# Designing a minibinder against a DinB-like protein

The target is a DinB-like domain-containing protein from *Candidatus* Koribacter versatilis, and the sequence shown may cover just one domain. Its binding site combines several helices with neighbouring loops.

Target sequence: MNPLAREFWSRMDAAEQKLSLVSEEDARQPLRPDGWSRKEILGHLVDSACINHVRIVFATTLDGYECPKYDQDAWVVLHGYAQVPWPAILDQWRARYTWMAEMVTNLPDAALDRQFTITGFPPTTIADWINDCLQHLDHHVHQIVTVPATT

Starting binder, 72 residues: MKRKITPDMTNEEIDEALAEAAGNFEDLLEAFKEISEVFGMTPRLRRQIEKAFEESPDGTPEQKRALLLLIQ

Predicted starting complex, target first:
Amino acid sequence: MNPLAREFWSRMDAAEQKLSLVSEEDARQPLRPDGWSRKEILGHLVDSACINHVRIVFATTLDGYECPKYDQDAWVVLHGYAQVPWPAILDQWRARYTWMAEMVTNLPDAALDRQFTITGFPPTTIADWINDCLQHLDHHVHQIVTVPATT
Amino acid sequence: MKRKITPDMTNEEIDEALAEAAGNFEDLLEAFKEISEVFGMTPRLRRQIEKAFEESPDGTPEQKRALLLLIQ
Repeated sequence: MNPLAREFWSRMDAAEQKLSLVSEEDARQPLRPDGWSRKEILGHLVDSACINHVRIVFATTLDGYECPKYDQDAWVVLHGYAQVPWPAILDQWRARYTWMAEMVTNLPDAALDRQFTITGFPPTTIADWINDCLQHLDHHVHQIVTVPATT
Repeated sequence: MKRKITPDMTNEEIDEALAEAAGNFEDLLEAFKEISEVFGMTPRLRRQIEKAFEESPDGTPEQKRALLLLIQ
């Protein structure tokens, strides 16, 4: 298993352990006024996994691949994560990140240096973007697990 | 150089800090990053950031990457 894939699996397993401790009641509440709840943050991670999986797959075979930035707030609303039970969102998160980790495990080494562009931002390599996705995962998991429940 | 964002600031004081940072990509990025850290990222704040940087001066590739990571 290449080192990047090993890192991806390790970060997923650590994240799942932390996320499994969150209660439905804590998950329902917004973390800040007008902000996302834990459900919505986890749902955003599901959405992020879906779009970034596709971006990486296209980047493996398309030269000069360019893709739009997406409206993550609109996606969270459309998917209705605020009204979904926490365990159901967690099951979806696990499935999506497992699928992404499997894809990363199967990437040929030559693909890691291929580039793509999110419109309006500098080009990135597939390897750098996978590392950015892992940092993004850790960031949002930290948000979910370190903010005390509101009363 | 620029005011730090603190929890005690009024909306008017925050707007003044943003106005002081206007015209400089790095200063504006840091101001919004501090606002996000103190008051939290919200859909409204994210849209405000996106709009500001559609109209803002050029940044380095590193600064643009930092912007992307802030808003996702």

All structures and outcomes here are computed, with no experiment behind them.

In the starting model, binder R46, E50 and R65 form salt bridges with target D73, K69 and D132 respectively, while binder L67 and L68 rest against target F121. Each trial mutates the running best, which changes only when a variant beats it. Below, residues belong to the binder unless labelled as the target's.

## The binder's tail and the target's R32 loop

Q: What do T42D, E50D and Q72H do to target engagement?

A: Engagement is probably much weaker. Originally, T42 touches target D34 and G35, E50 pairs with target K69, and binder Q72 meets target H136. The variant cannot be placed reliably. D42 might repel target D34, or the shorter D50 might miss its partner.

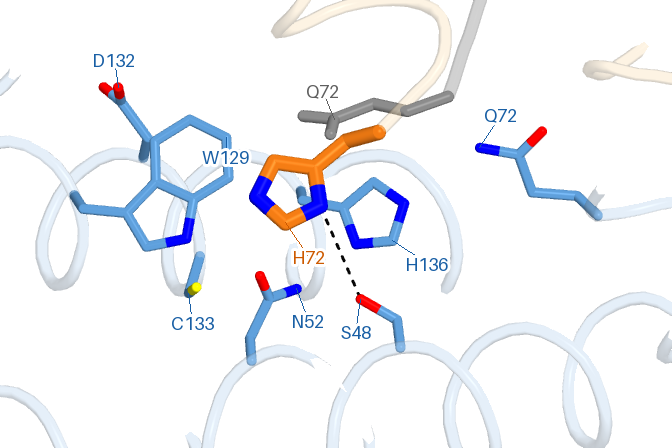
Q72H near target W129 and H136, with the old side chain gray, the new one orange and target residues blue. In every panel, a dashed line is a polar contact in that particular model; only those that persist from model to model count as bonds in the text.

Q: Do I14F and F39G bring stronger binding than the running best?

A: Yes, predicted binding is much stronger, and both carry forward. I14 has no stable contact, but F14 lies against target R32, plausibly because aromatic rings suit arginine's flat, charged end. M9 and N11 also gain hydrogen bonds to that arginine. Loop position 39 only grazes the target before and after, though glycine may help the loop settle.

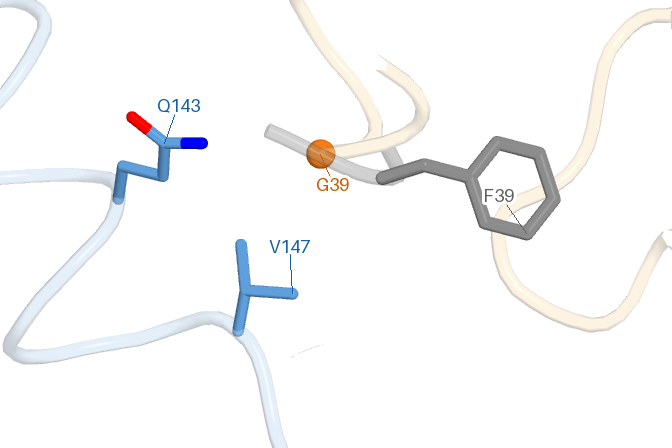
F39G near target Q143 and V147, with the old binder overlaid on the new pose.

Q: True or false: with N11Y, F14W and R46H, the binder no longer binds as well as the running best.

A: True, modelled binding is far weaker. Y11 and W14 both touch target R32, but N11's hydrogen bond to it disappears. H46 replaces the salt bridge to target D73 with hydrogen bonding. The new contacts may not repay those losses.

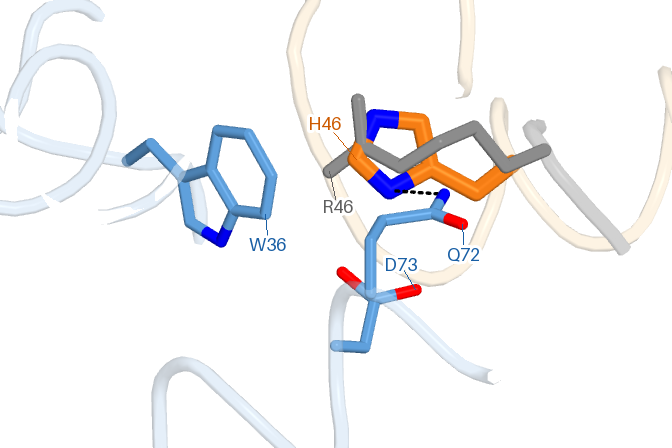
R46H beside target W36, Q72 and D73.

Q: How do G39F and F53Y affect engagement?

A: It is expected to fall sharply. G39 sits at the fringe, near target R32 and Q143, while F53 contacts target F121. The variant has no dependable pose; a crowded loop or a poorly accommodated hydroxyl could be responsible.

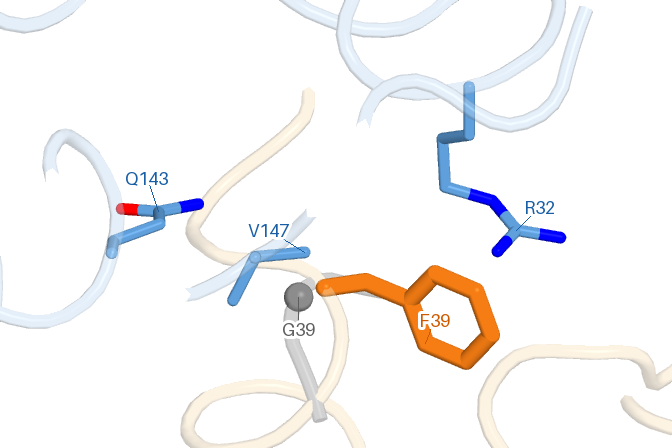
G39F near target R32, Q143 and V147, overlaid on the earlier pose.

Q: Do F53Y and Q72F strengthen binding?

A: No, predicted binding weakens greatly. In the running best, binder Q72 touches target W129, and its backbone hydrogen-bonds to target H136 and H140. A ring may fit poorly there, but the new placement is uncertain, and F53Y is again a suspect.

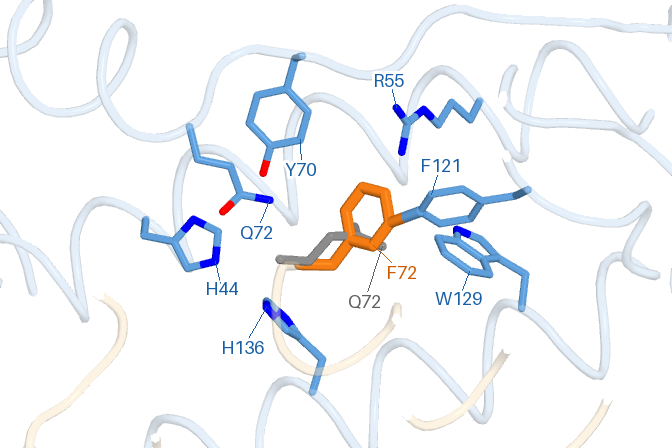
Q72F among target Y70, W129 and H136.

## Around target F121

Q: True or false: F14H and L68K leave the binder less able to bind.

A: True, by a wide computed margin. F14 meets target R32, and L68 sits against target F121 and W129. No convincing complex emerges after mutation, perhaps because lysine brings a charge into a greasy contact and histidine offers less surface than phenylalanine.

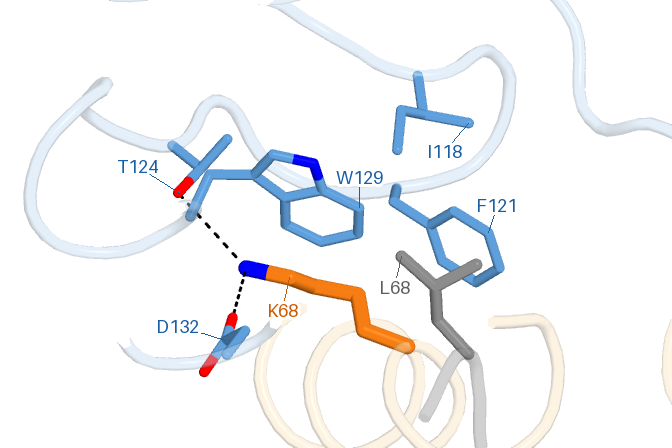
L68K near target I118, F121 and W129.

Q: What follows for engagement from E50F, L68Y and I71L?

A: Engagement is probably stronger, and all three carry forward. F50 trades the salt bridge with target K69 for contact with target F121. Y68 also touches target F121, leaving target W129 for target K69 and I118. L71 loses I71's contact with target K69 and its backbone hydrogen bond to target Q72. The aromatic cluster plausibly outweighs these losses, though no mutation is tested alone.

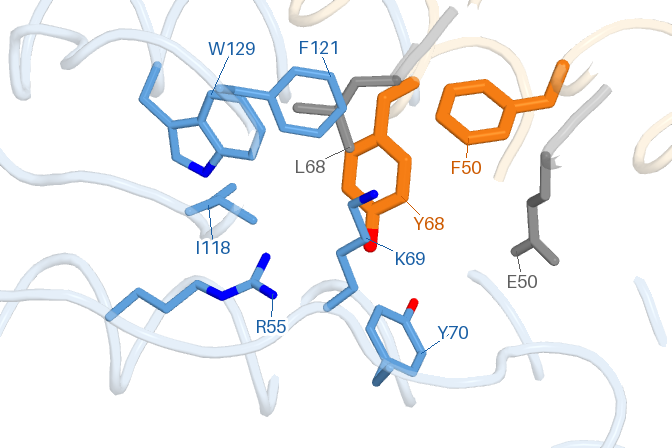
L68Y and E50F around target K69, I118 and F121.

Q: Do G39I and A66L improve on the running best?

A: No, modelled binding drops steeply. Both positions gain contact, I39 with target R32 and L66 with target D132 and Q135. However, M9 and N11 lose their hydrogen bonds to the target's R32 loop, suggesting that the added bulk disturbs a better arrangement.

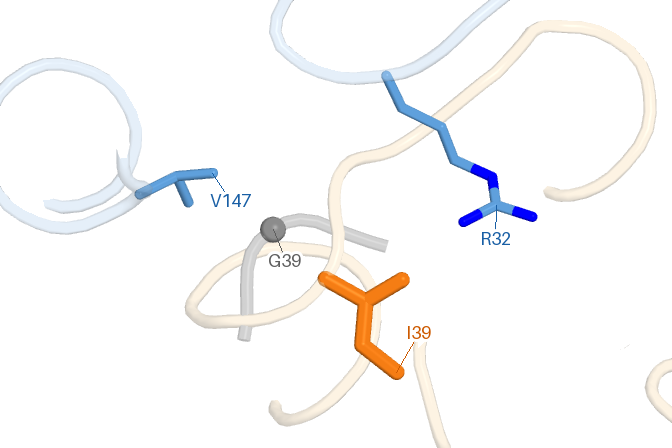
G39I beside target R32 and V147.

Q: True or false: binding suffers with F14R and F50Y.

A: True, it is predicted to suffer badly. The original rings contact target R32 and F121 respectively, while the variant's position is unresolved. R14 may repel target R32, and Y50's hydroxyl may be awkward to bury.

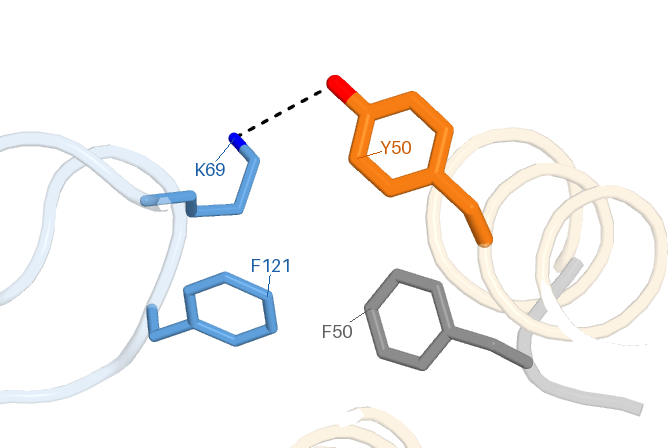
F50Y near target K69 and F121.

## Along the binder's C-terminal helix

Q: What happens to engagement with N11D, G39R and Q72R?

A: It probably becomes far weaker. Beforehand, N11 hydrogen-bonds to target R32 and the backbone of target P33, G39 lies near that same arginine, and binder Q72 touches target H136. Without a trustworthy new pose, repulsion between R39 and target R32 is only one possibility.

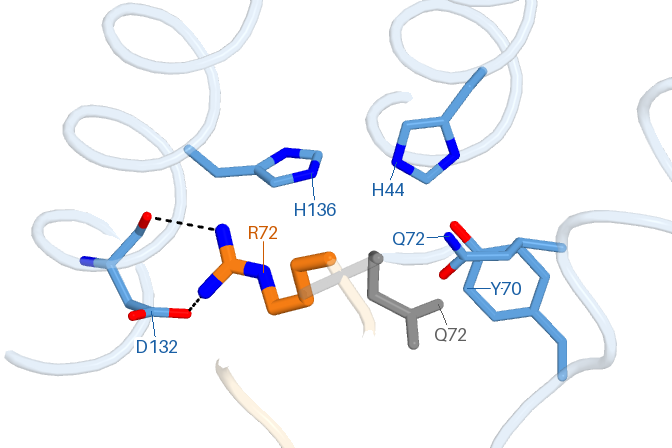
Q72R near target Y70, D132 and H136.

Q: Do K64E, Y68Q and L71M produce tighter binding?

A: No, computed binding is much weaker. K64 and L71 only skim the target, whereas Y68 spans target K69, I118 and F121. Losing that ring seems the likeliest cause, although the variant's contacts cannot be assigned.

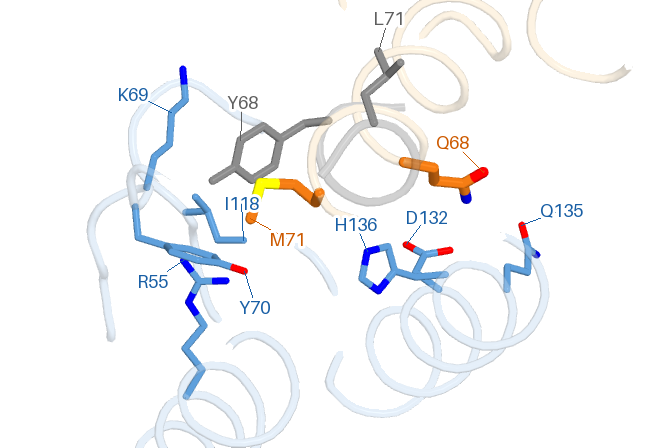
Y68Q and L71M near target K69, I118 and H136, overlaid on the earlier pose.

Q: True or false: P61D, R65E and Q72S weaken binding.

A: True, the predicted loss is large. P61 rests on target P122, R65 hydrogen-bonds to the backbone of target P122 and P123, and binder Q72 meets target H136. No clear arrangement emerges afterward. Carboxylates may be poor partners for this loop's prolines and carbonyl oxygens.

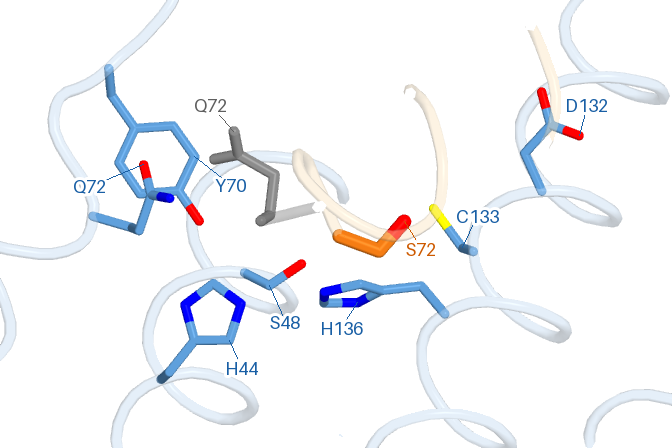
Q72S near target Y70 and H136, overlaid on the earlier pose.

Q: How does engagement respond to F32I, E62K and R65F?

A: It probably stays about the same, so the running best stands. I32 loses contact with target H139, and K62 retreats from target P122. F65 gives up arginine's hydrogen bonds but lies against target F121, P122 and W129, so aromatic packing may compensate.

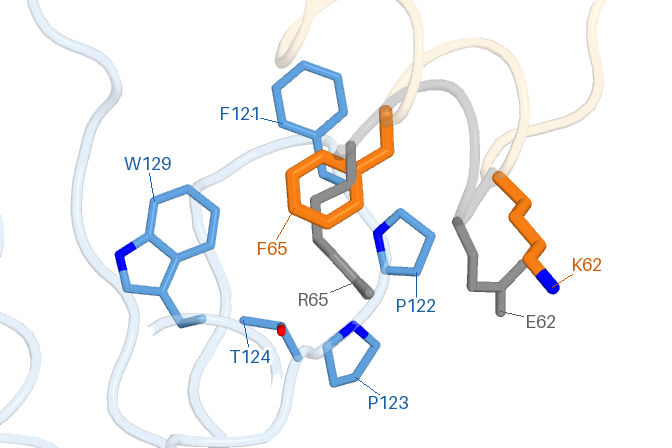
R65F and E62K beside target F121, P122 and W129.

Q: Does binding strengthen with T10E and L70N?

A: No, it is expected to weaken markedly. T10 only brushes target R32, while L70 leans on target H139. The variant docks ambiguously, possibly because polar asparagine cannot replace leucine's nonpolar surface.

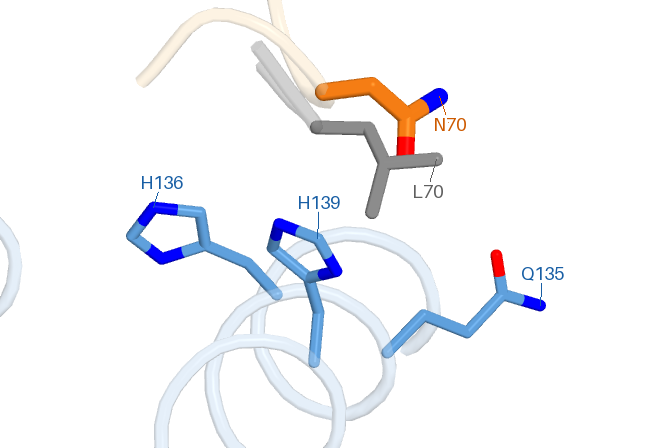
L70N near target Q135, H136 and H139.

## The target's histidine-rich helix and proline loop

Q: True or false: with E37D and L71I, binding falls short of the running best.

A: False, predicted binding improves, and both carry forward. The shorter D37 loses E37's hydrogen bond to target H142. Position 71 returns to isoleucine, going from marginal contact to none that persists. These contacts do not explain the gain.

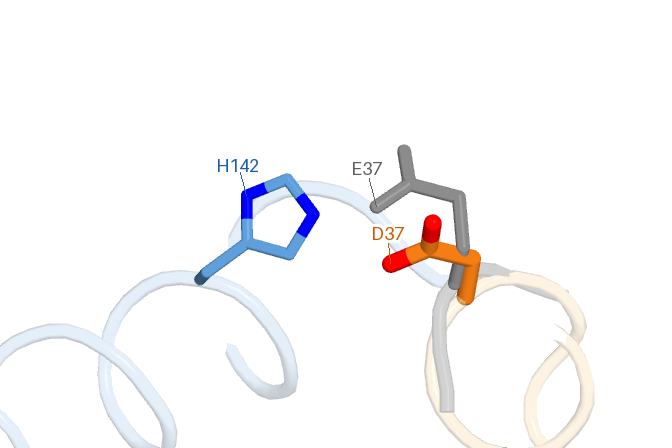
E37D beside target H142.

Q: What consequence do G40D and R65L have for engagement?

A: It is probably much weaker. Unlike glycine, D40 reaches target L31, W36 and I41. L65 still meets target F121, T124 and W129 but loses the hydrogen bonds to the target's proline loop. The R65F variant tolerates that loss, so the cost may lie in leucine's smaller surface or in replacing a flexible glycine.

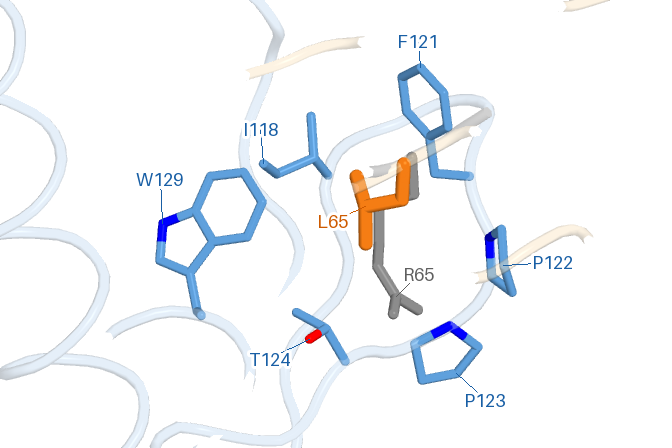
R65L among target F121, P122, P123 and W129.

Q: Do M41Q and A66R make binding stronger?

A: No, modelled binding is far weaker. Both positions stay peripheral, but R65 gains a salt bridge to target D132 and loses its hydrogen bond to target P122. E62 also leaves that proline, and P43 leaves target W36, so the harm may be indirect.

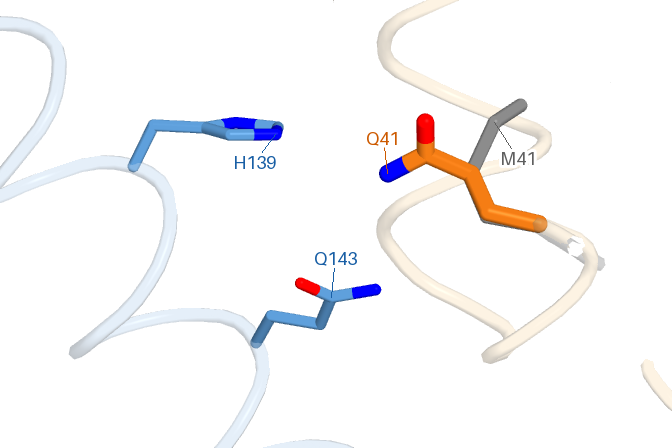
M41Q near target H139 and Q143.

Q: True or false: R46K, R65Q and L70R make the binder bind less well.

A: True, much less well in the prediction. K46 loosens contact with target W36, Q65 loses the proline-loop hydrogen bonds and contact with target W129, and positions 70 and 32 both part from target H139. These losses may add up.

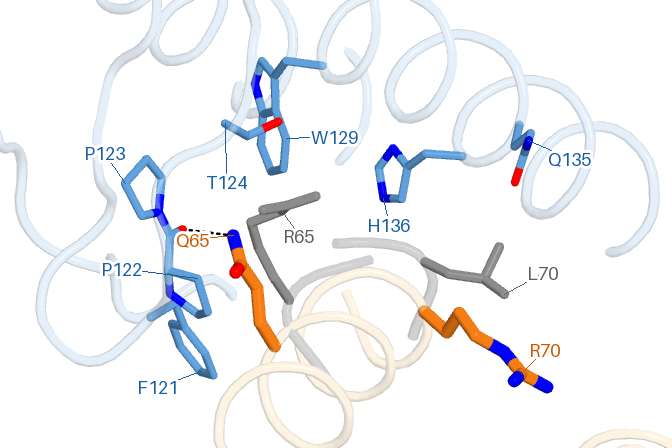
R65Q and L70R near target F121, W129 and H136.

## What this target wants

The best design overall carries I14F, E37D, F39G, E50F and L68Y, and is predicted to bind far better than the start, with a confidently modelled interface.

Final sequence: MKRKITPDMTNEEFDEALAEAAGNFEDLLEAFKEISDVGGMTPRLRRQIFKAFEESPDGTPEQKRALYLLIQ

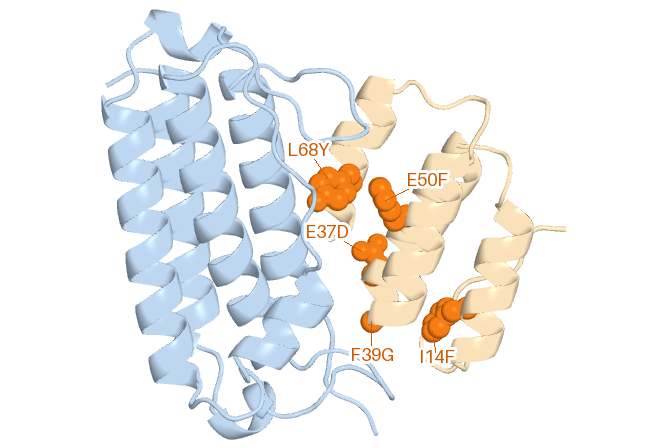
The final complex, with the target pale blue, the binder pale orange and side chains that differ from the start as orange spheres.

Because mutations arrive in groups, individual preferences are inferences. At target R32, the predictions favor phenylalanine at binder position 14, hydrogen bonds from N11 and the M9 backbone, and glycines at 39 and 40. Around target F121, they favor aromatic rings at binder positions 50 and 68, plus arginine at 65, where phenylalanine may also serve. Nonpolar L69, L70 and F32 cover the target helix running through W129 and H139, while binder R47 and E54 form salt bridges with target D73 and K69.

The predictions argue against bulk at binder position 39, positive charge at 14, lysine or glutamine at 68, polar residues at 70, tyrosine at 53, and replacing the terminal glutamine. Above all, they favor adding contact where it leaves the arrangements around target R32 and F121 intact.